# Editing an antibody Fv against the chaperone NapD

The target was the chaperone NapD from the Terrabacteria group: MVISSLVVETMPDRTDDVARELALREGVEVHETNGHKIVVTIEADTVDDSHDIASGFIGIEGVTGINLVYANFEDDPTLAEAGTR

The starting Fv, numbered sequentially along each chain, was: VH: QVQLQQSGPRLVRPSQTLSLTCAISGDPSSSGIVAWSWIRQSPSRGLEWLGRTYYFLKWFNDYAVSVKSRITVNPDTSRNQFTLQLNSVTPEDTALYYCAREEETEGGGGHLYFDYWGQGTLVTVSS VL: QSALTQPASVSGSPGQSITISCTGTSSGGVNINYVNWYQQHPDKAPKVLLYEASKRPSGVSSRFSGSKSGNTASLTISGLQAEDQADYHCSSGIIFLPTVFGGGTKLTVL

All structures and effects on binding below were computed by a prediction model, so they are plausible estimates rather than measurements.

## Mutant 1: H:F56V, L:F96L and L:L97M

In the heavy chain's CDR-H2, H:Phe56 rested on Leu68 (target residues carry no prefix). In the light chain's CDR-L3, L:Phe96 lay against His51, Ala54, Ser55 and Ile66, while L:Leu97 touched Ile58. Together the edits gave a large predicted loss, and the Fv could not be placed reliably. Removing two aromatic rings probably cost hydrophobic packing, though no single edit could be blamed.

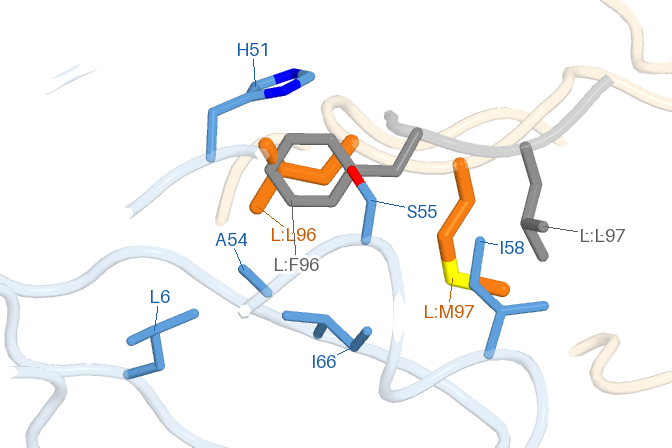
L:F96L and L:L97M near His51, Ala54, Ile58 and Ile66, with old side chains gray, new ones orange and target residues blue. Throughout, dashed lines are the polar contacts of just the one model drawn; a bond that most other predictions lack is treated as absent in the text.

## Mutant 2: H:F60R

H:Phe60 in CDR-H2 covered the helical residues Val47, Asp48 and His51. Arginine was computed to be strongly unfavorable, and no trustworthy binding geometry emerged. A salt bridge to Asp48 might have looked plausible, but a flexible, charged side chain presumably made a poor substitute for a nonpolar one against this helix.

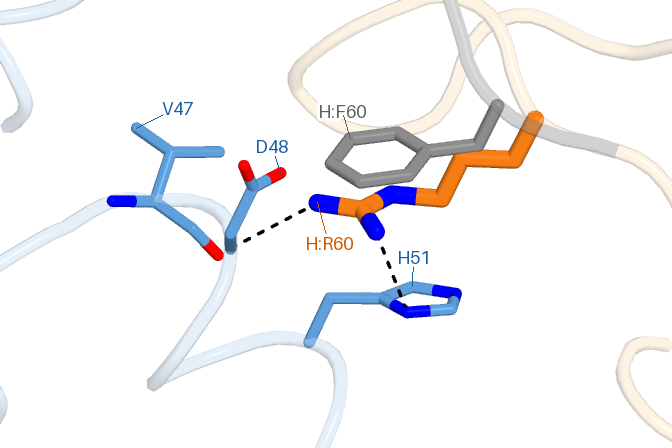
H:F60R beside target Val47, Asp48 and His51.

## Mutant 3: H:Y55D

H:Tyr55, also in CDR-H2, had no consistent contact with the target. Changing it to aspartate brought a large predicted loss and left the complex poorly defined. Direct contacts did not explain this; the added charge may have disturbed a loop whose neighboring residues did touch NapD.

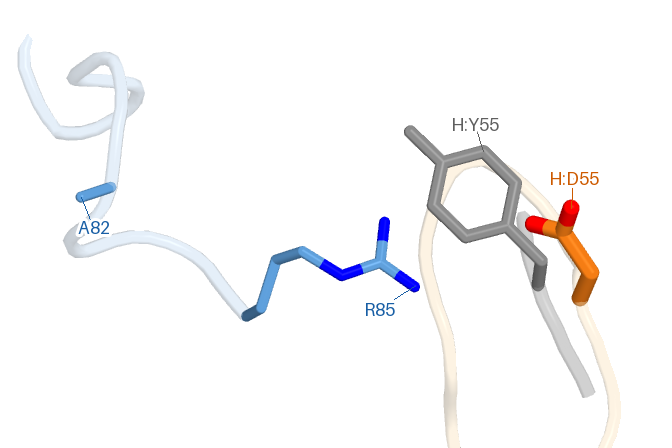
H:Y55D with target Ala82 and Arg85.

## Mutant 4: L:F96L

This edit alone replaced the CDR-L3 ring that spanned His51, Ala54, Ser55 and Ile66. The result was a predicted loss, with no dependable placement of the Fv. Leucine kept the hydrophobic character, so the size and flat face of phenylalanine likely mattered for reaching both helix and strand.

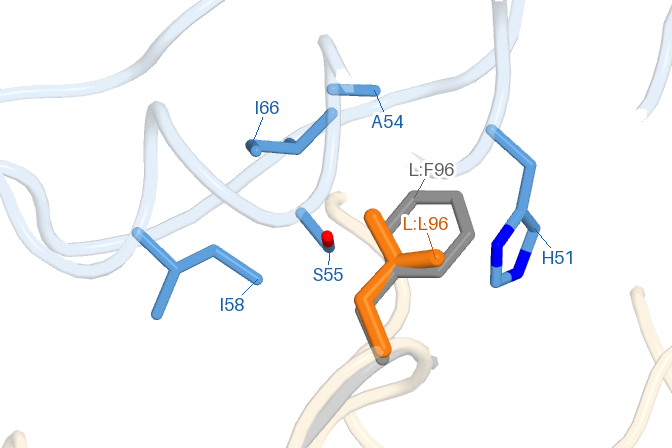
L:F96L among target His51, Ala54, Ser55, Ile58 and Ile66.

## Mutant 5: H:Y54L, H:L57F and H:F60R

Within CDR-H2, H:Tyr54 hydrogen-bonded to His51, H:Leu57 touched Val47 and Phe73, and H:Phe60 sat on Val47, Asp48 and His51. A large predicted loss followed, and the new contacts could not be assigned. H:F60R had been damaging alone and could have sufficed, leaving the effects of the other two edits unknown.

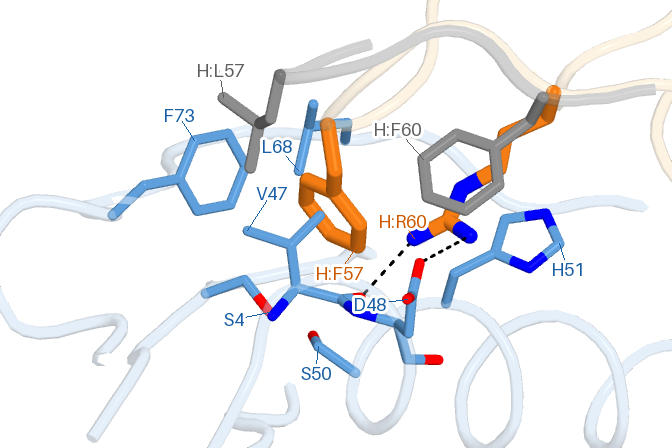
H:L57F and H:F60R near target Val47, Asp48, His51 and Phe73.

## Mutant 6: H:Y55L

Here leucine replaced H:Tyr55, the CDR-H2 residue without a steady target partner. It was computed to be favorable, and this mutant became the parent. H:Leu55 only grazed Thr84, but its neighbor H:Phe56 gained packing against His51. The benefit was probably indirect: an aliphatic side chain may have positioned the loop better than either tyrosine or aspartate.

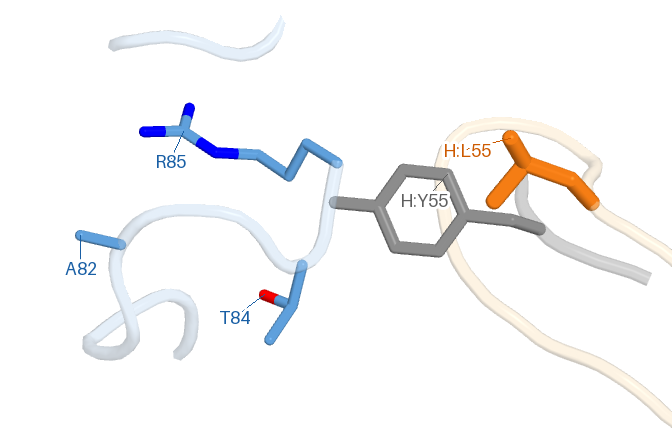
H:Y55L with target Ala82, Thr84 and Arg85.

## Mutant 7: L:I94M

In the parent, L:Ile94 of CDR-L3 leaned on Ile58. Methionine was computed to be about neutral, so the parent stayed. L:Met94 kept Ile58 and also reached Gly65, but that extra reach apparently added little, perhaps because a more flexible side chain costs more to order.

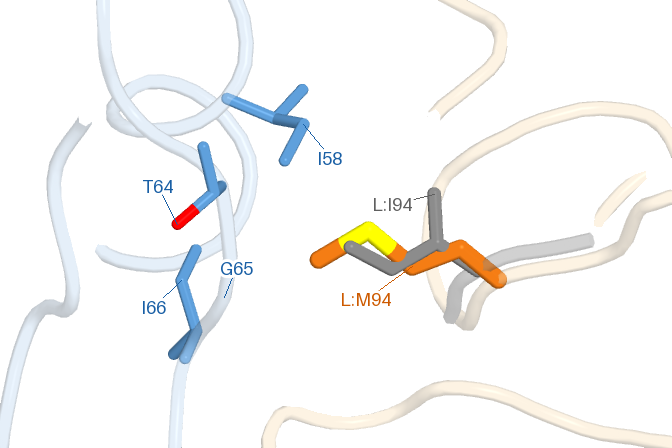
L:I94M near target Ile58, Thr64, Gly65 and Ile66.

## Mutant 8: H:L57D

H:Leu57 occupied a hydrophobic patch formed by Val47, Leu68, Ala71 and Phe73. Aspartate produced a predicted loss. It retained Val47 and Ala71 but gave up Leu68 and Phe73, while H:Gly110 gained a backbone hydrogen bond with Ile66. In this parent, a short carboxylate seemed ill suited to the nonpolar surroundings.

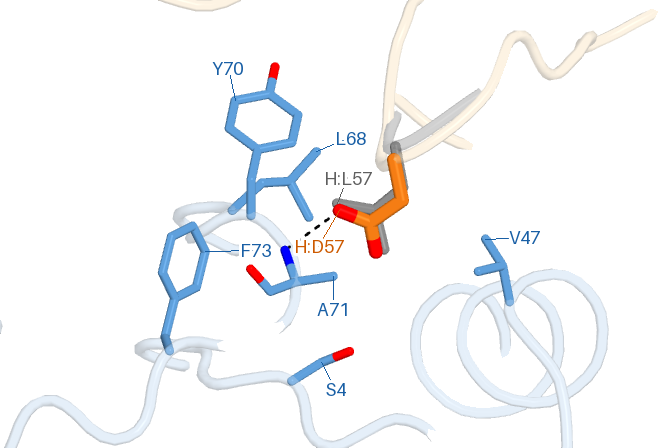
H:L57D among target Ser4, Val47, Leu68, Ala71 and Phe73.

## Mutant 9: H:K58Y

H:Lys58 in CDR-H2 lay along Val47 and formed a salt bridge with Asp48. Tyrosine was computed to be highly unfavorable, and the Fv found no convincing position. The simplest inference was that a neutral ring could not replace the charge pairing.

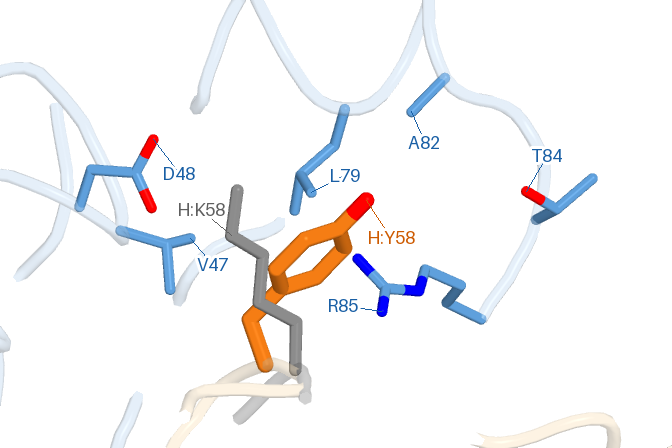
H:K58Y near target Val47, Asp48 and Leu79.

## Mutant 10: H:K58H

The same lysine, with its Val47 contact and Asp48 salt bridge, was changed to histidine. The predicted loss was large. H:His58 touched Val47 and Leu79 but made no salt bridge; elsewhere, H:Tyr54 gained packing on His51 and H:Leu57 lost Leu68. Histidine is shorter and mostly uncharged, so both replacements suggested that Asp48 needed a positive partner within reach.

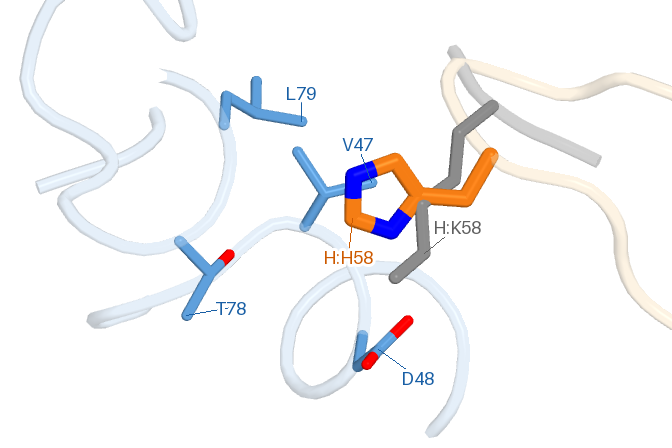
H:K58H with target Val47, Asp48, Thr78 and Leu79.

## Mutant 11: H:E104Q, L:A53V and L:P98S

H:Glu104 in CDR-H3 brushed Asn67, while L:Ala53 in CDR-L2 and L:Pro98 in CDR-L3 had no lasting target contacts. The combination was computed to be strongly unfavorable and left the binding mode uncertain. The contacts offered no explanation. Losing proline might have loosened the loop carrying L:Phe96, but that edit was not tested separately.

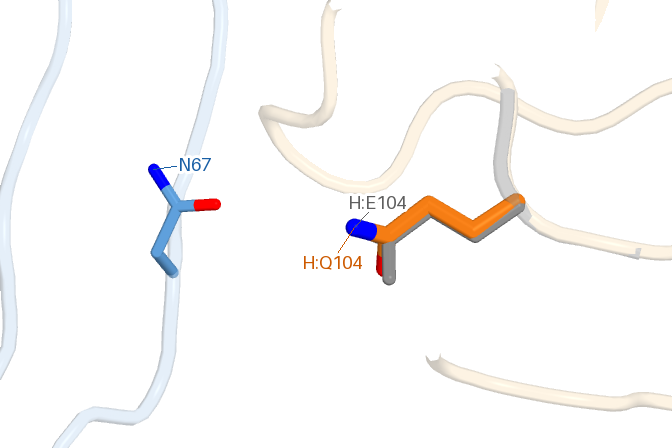
H:E104Q near target Asn67, with the mutant laid onto the parent's pose.

## Mutant 12: H:E104Y, H:G107A and H:G110A

These CDR-H3 residues made only glancing contacts: H:Glu104 with Asn67, H:Gly107 with Glu9, and H:Gly110 with Ile66 and Asn67. Editing all three gave a large predicted loss.

H:Tyr104 had no steady partner and H:Ala107 still skimmed Glu9. H:Ala110 packed against Ile66, and its backbone hydrogen-bonded to Ile66 and Asn67. However, H:Gly109 lost its backbone bond with Ile66, and H:Leu57 lost Leu68. Replacing glycines may have strained the loop more than the new contacts could repay.

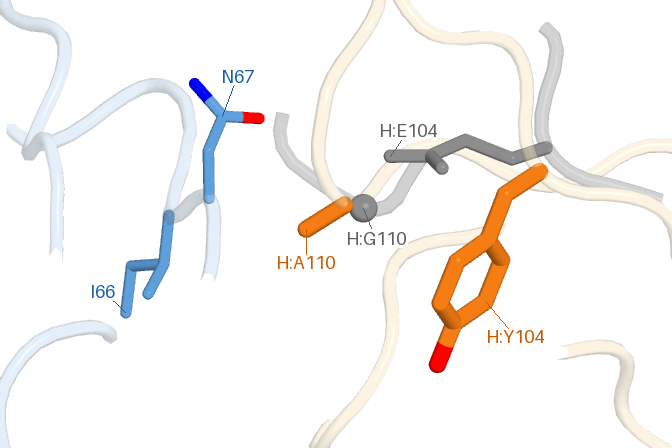
H:G110A and H:E104Y with target Ile66 and Asn67.

## Mutant 13: H:L57D, H:F60V and L:I94M

H:Leu57 contacted Val47, Leu68, Ala71 and Phe73; H:Phe60 covered Val47, Asp48 and His51; and L:Ile94 touched Ile58. The set yielded a predicted gain, and all three edits joined H:Y55L in the new parent.

The Fv shifted on the target. H:Asp57 hydrogen-bonded to Ser4 and touched Val47, H:Val60 kept only His51, and L:Met94 spanned Ile58, Gly65 and Ile66. In addition, H:Ile24 and H:Trp36 met Leu79, and H:Ile33 met Leu68. Alone, H:L57D had been unfavorable and L:I94M neutral. The smaller, still nonpolar valine may have allowed a geometry that suited them, although H:F60V was never isolated.

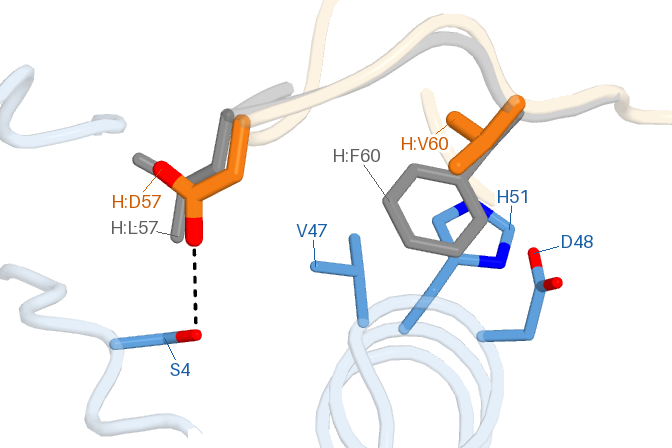
H:L57D and H:F60V near target Ser4, Val47, Asp48 and His51, with the old binder laid onto the new pose.

## Mutant 14: H:Y54L and H:L55Y

H:Tyr54 hydrogen-bonded to His51, and the backbone of H:Leu55 now bonded to Tyr70. This pair of edits was computed to be very unfavorable, with no well-defined complex. Leucine could not supply the side-chain hydrogen bond to His51, and restoring H:Tyr55 reversed an earlier gain, so either edit could have contributed.

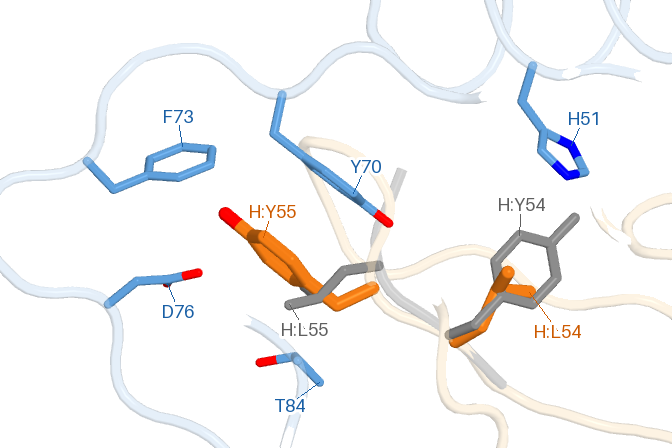
H:Y54L and H:L55Y near target His51, Tyr70 and Phe73, with the mutant laid onto the parent's pose.

## Mutant 15: H:F56Y and H:G107A

H:Phe56 was by now nestled among Leu6, Ser50, His51 and Leu68, whereas H:Gly107 hardly reached Glu9. The mutant showed a large predicted loss. The Fv bound differently, with H:Tyr56 against Leu68, Ala71 and Phe73 and H:Ala107 lacking a steady contact. The phenylalanine site may have had no room for a hydroxyl, though stiffening CDR-H3 was another possible cause.

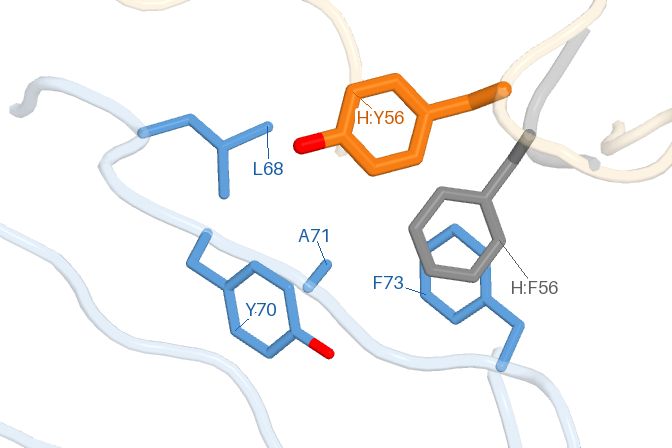
H:F56Y with target Leu68, Tyr70, Ala71 and Phe73, the old binder laid onto the new pose.

## Mutant 16: H:P28N, H:W36D and H:G109Y

In CDR-H1, H:Pro28 lightly touched Ala80, Glu81 and Ala82, and H:Trp36 rested on Leu79. In CDR-H3, the backbone of H:Gly109 hydrogen-bonded to Ile66 and Asn67. A large predicted loss resulted, along with a different pose.

Neither H:Asn28 nor H:Asp36 held a target contact. H:Tyr109 packed against Asn67 and paired its backbone with Leu68 instead of Ile66. Both the missing tryptophan surface and the altered strand pairing were plausible costs.

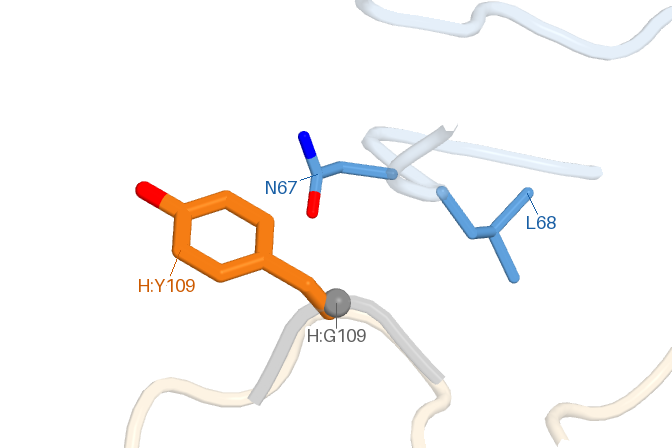
H:G109Y beside target Asn67 and Leu68, with the old binder laid onto the new pose.

## Mutant 17: H:G32Q and L:L97S

H:Gly32 in CDR-H1 had no regular target partner, and L:Leu97 lay against Ile58. The two edits were computed to be favorable and were carried forward.

H:Gln32 still made no steady contact, and L:Ser97 still touched Ile58. Elsewhere, H:Phe56 gained packing on Ser4, while H:Asp57 lost its hydrogen bond to that residue. Contacts at the edited sites did not account for the gain; a subtle resettling of the loops was possible, with neither edit separately responsible as far as could be told.

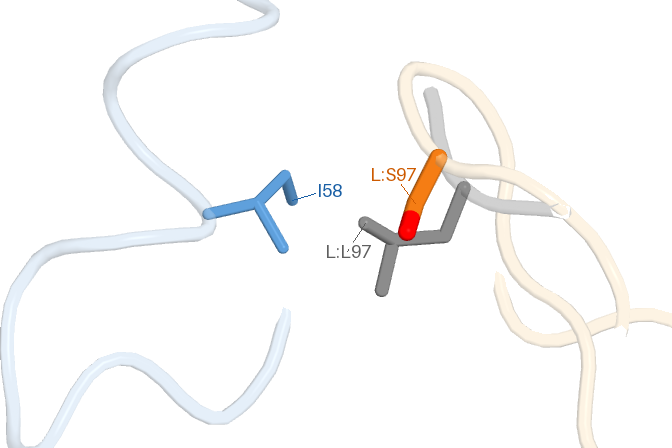
L:L97S beside target Ile58.

## Mutant 18: H:L55F and H:G109L

H:Leu55 made marginal contact with Leu68, and H:Gly109 held Ile66 and Asn67 through backbone hydrogen bonds. Enlarging both residues led to a large predicted loss, and the Fv's position became unreliable. Like mutant 16, this fitted a need for glycine close to the target strand, but the aromatic ring at H:55 could also have been at fault.

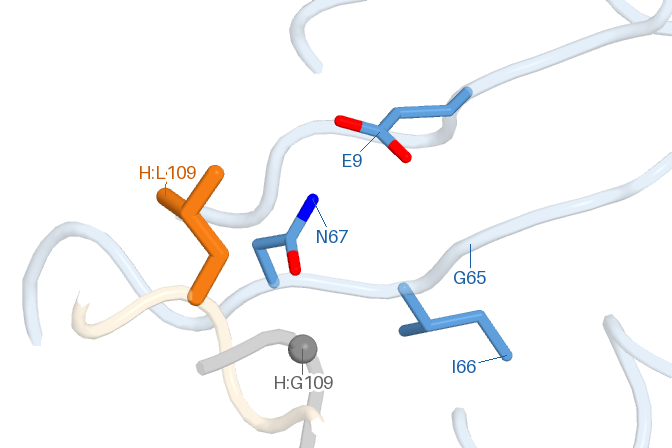
H:G109L near target Glu9, Gly65, Ile66 and Asn67.

## The final design and what NapD wants

Mutant 17 was the best design overall, a large predicted gain over the start. It carried H:G32Q, H:Y55L, H:L57D, H:F60V, L:I94M and L:L97S, and its interface was modelled with confidence.

Its sequence was: VH: QVQLQQSGPRLVRPSQTLSLTCAISGDPSSSQIVAWSWIRQSPSRGLEWLGRTYLFDKWVNDYAVSVKSRITVNPDTSRNQFTLQLNSVTPEDTALYYCAREEETEGGGGHLYFDYWGQGTLVTVSS VL: QSALTQPASVSGSPGQSITISCTGTSSGGVNINYVNWYQQHPDKAPKVLLYEASKRPSGVSSRFSGSKSGNTASLTISGLQAEDQADYHCSSGMIFSPTVFGGGTKLTVL

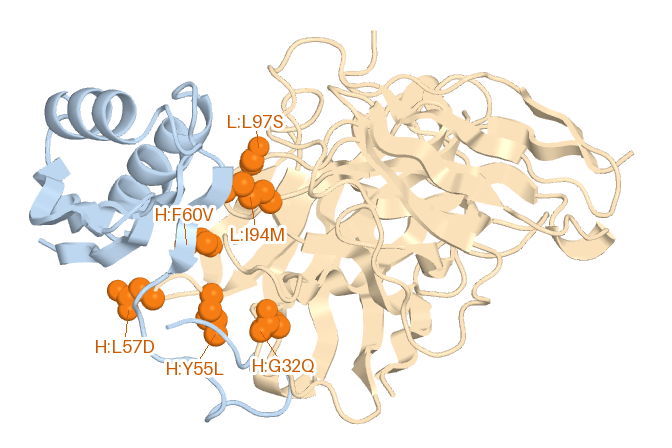
The whole final complex, with the target pale blue, the binder pale orange and side chains that differ from the start as orange spheres.

The predictions favored two phenylalanines bridging the target's helix and strands. H:Phe56 contacted Ser4, Leu6, Ser50, His51 and Leu68, while L:Phe96 covered His51, Ala54, Ser55, Ile58, Ile66 and Leu68. Beside them, the preferred arrangement had a long, positive side chain at H:58 for Asp48, with H:Tyr54 and framework H:Asp62 hydrogen-bonding to His51. Single edits supported L:Phe96 and H:Lys58 directly; H:Phe56 and H:Tyr54 were changed only in combinations.

Along the target strand, the models favored a glycine-rich CDR-H3, with H:Gly109 and H:Gly110 pairing with the Ile66 backbone and H:His111 bonding to the backbone of Thr64. Nonpolar residues filled out the site: L:Met94 at Ile58, H:Ile33 and L:Ile95 at Leu68, and H:Ile24, H:Trp36 and H:Trp59 around Leu79. Leucine fared best at H:55, and aspartate at H:57 was favored only in company with H:Val60 and L:Met94.

The predictions argued against aspartate at H:55, arginine at H:60, leucine at L:96 and losing the charge at H:58. Less directly, they also discouraged replacing H:Phe56 or H:Tyr54, or adding side chains to the CDR-H3 glycines.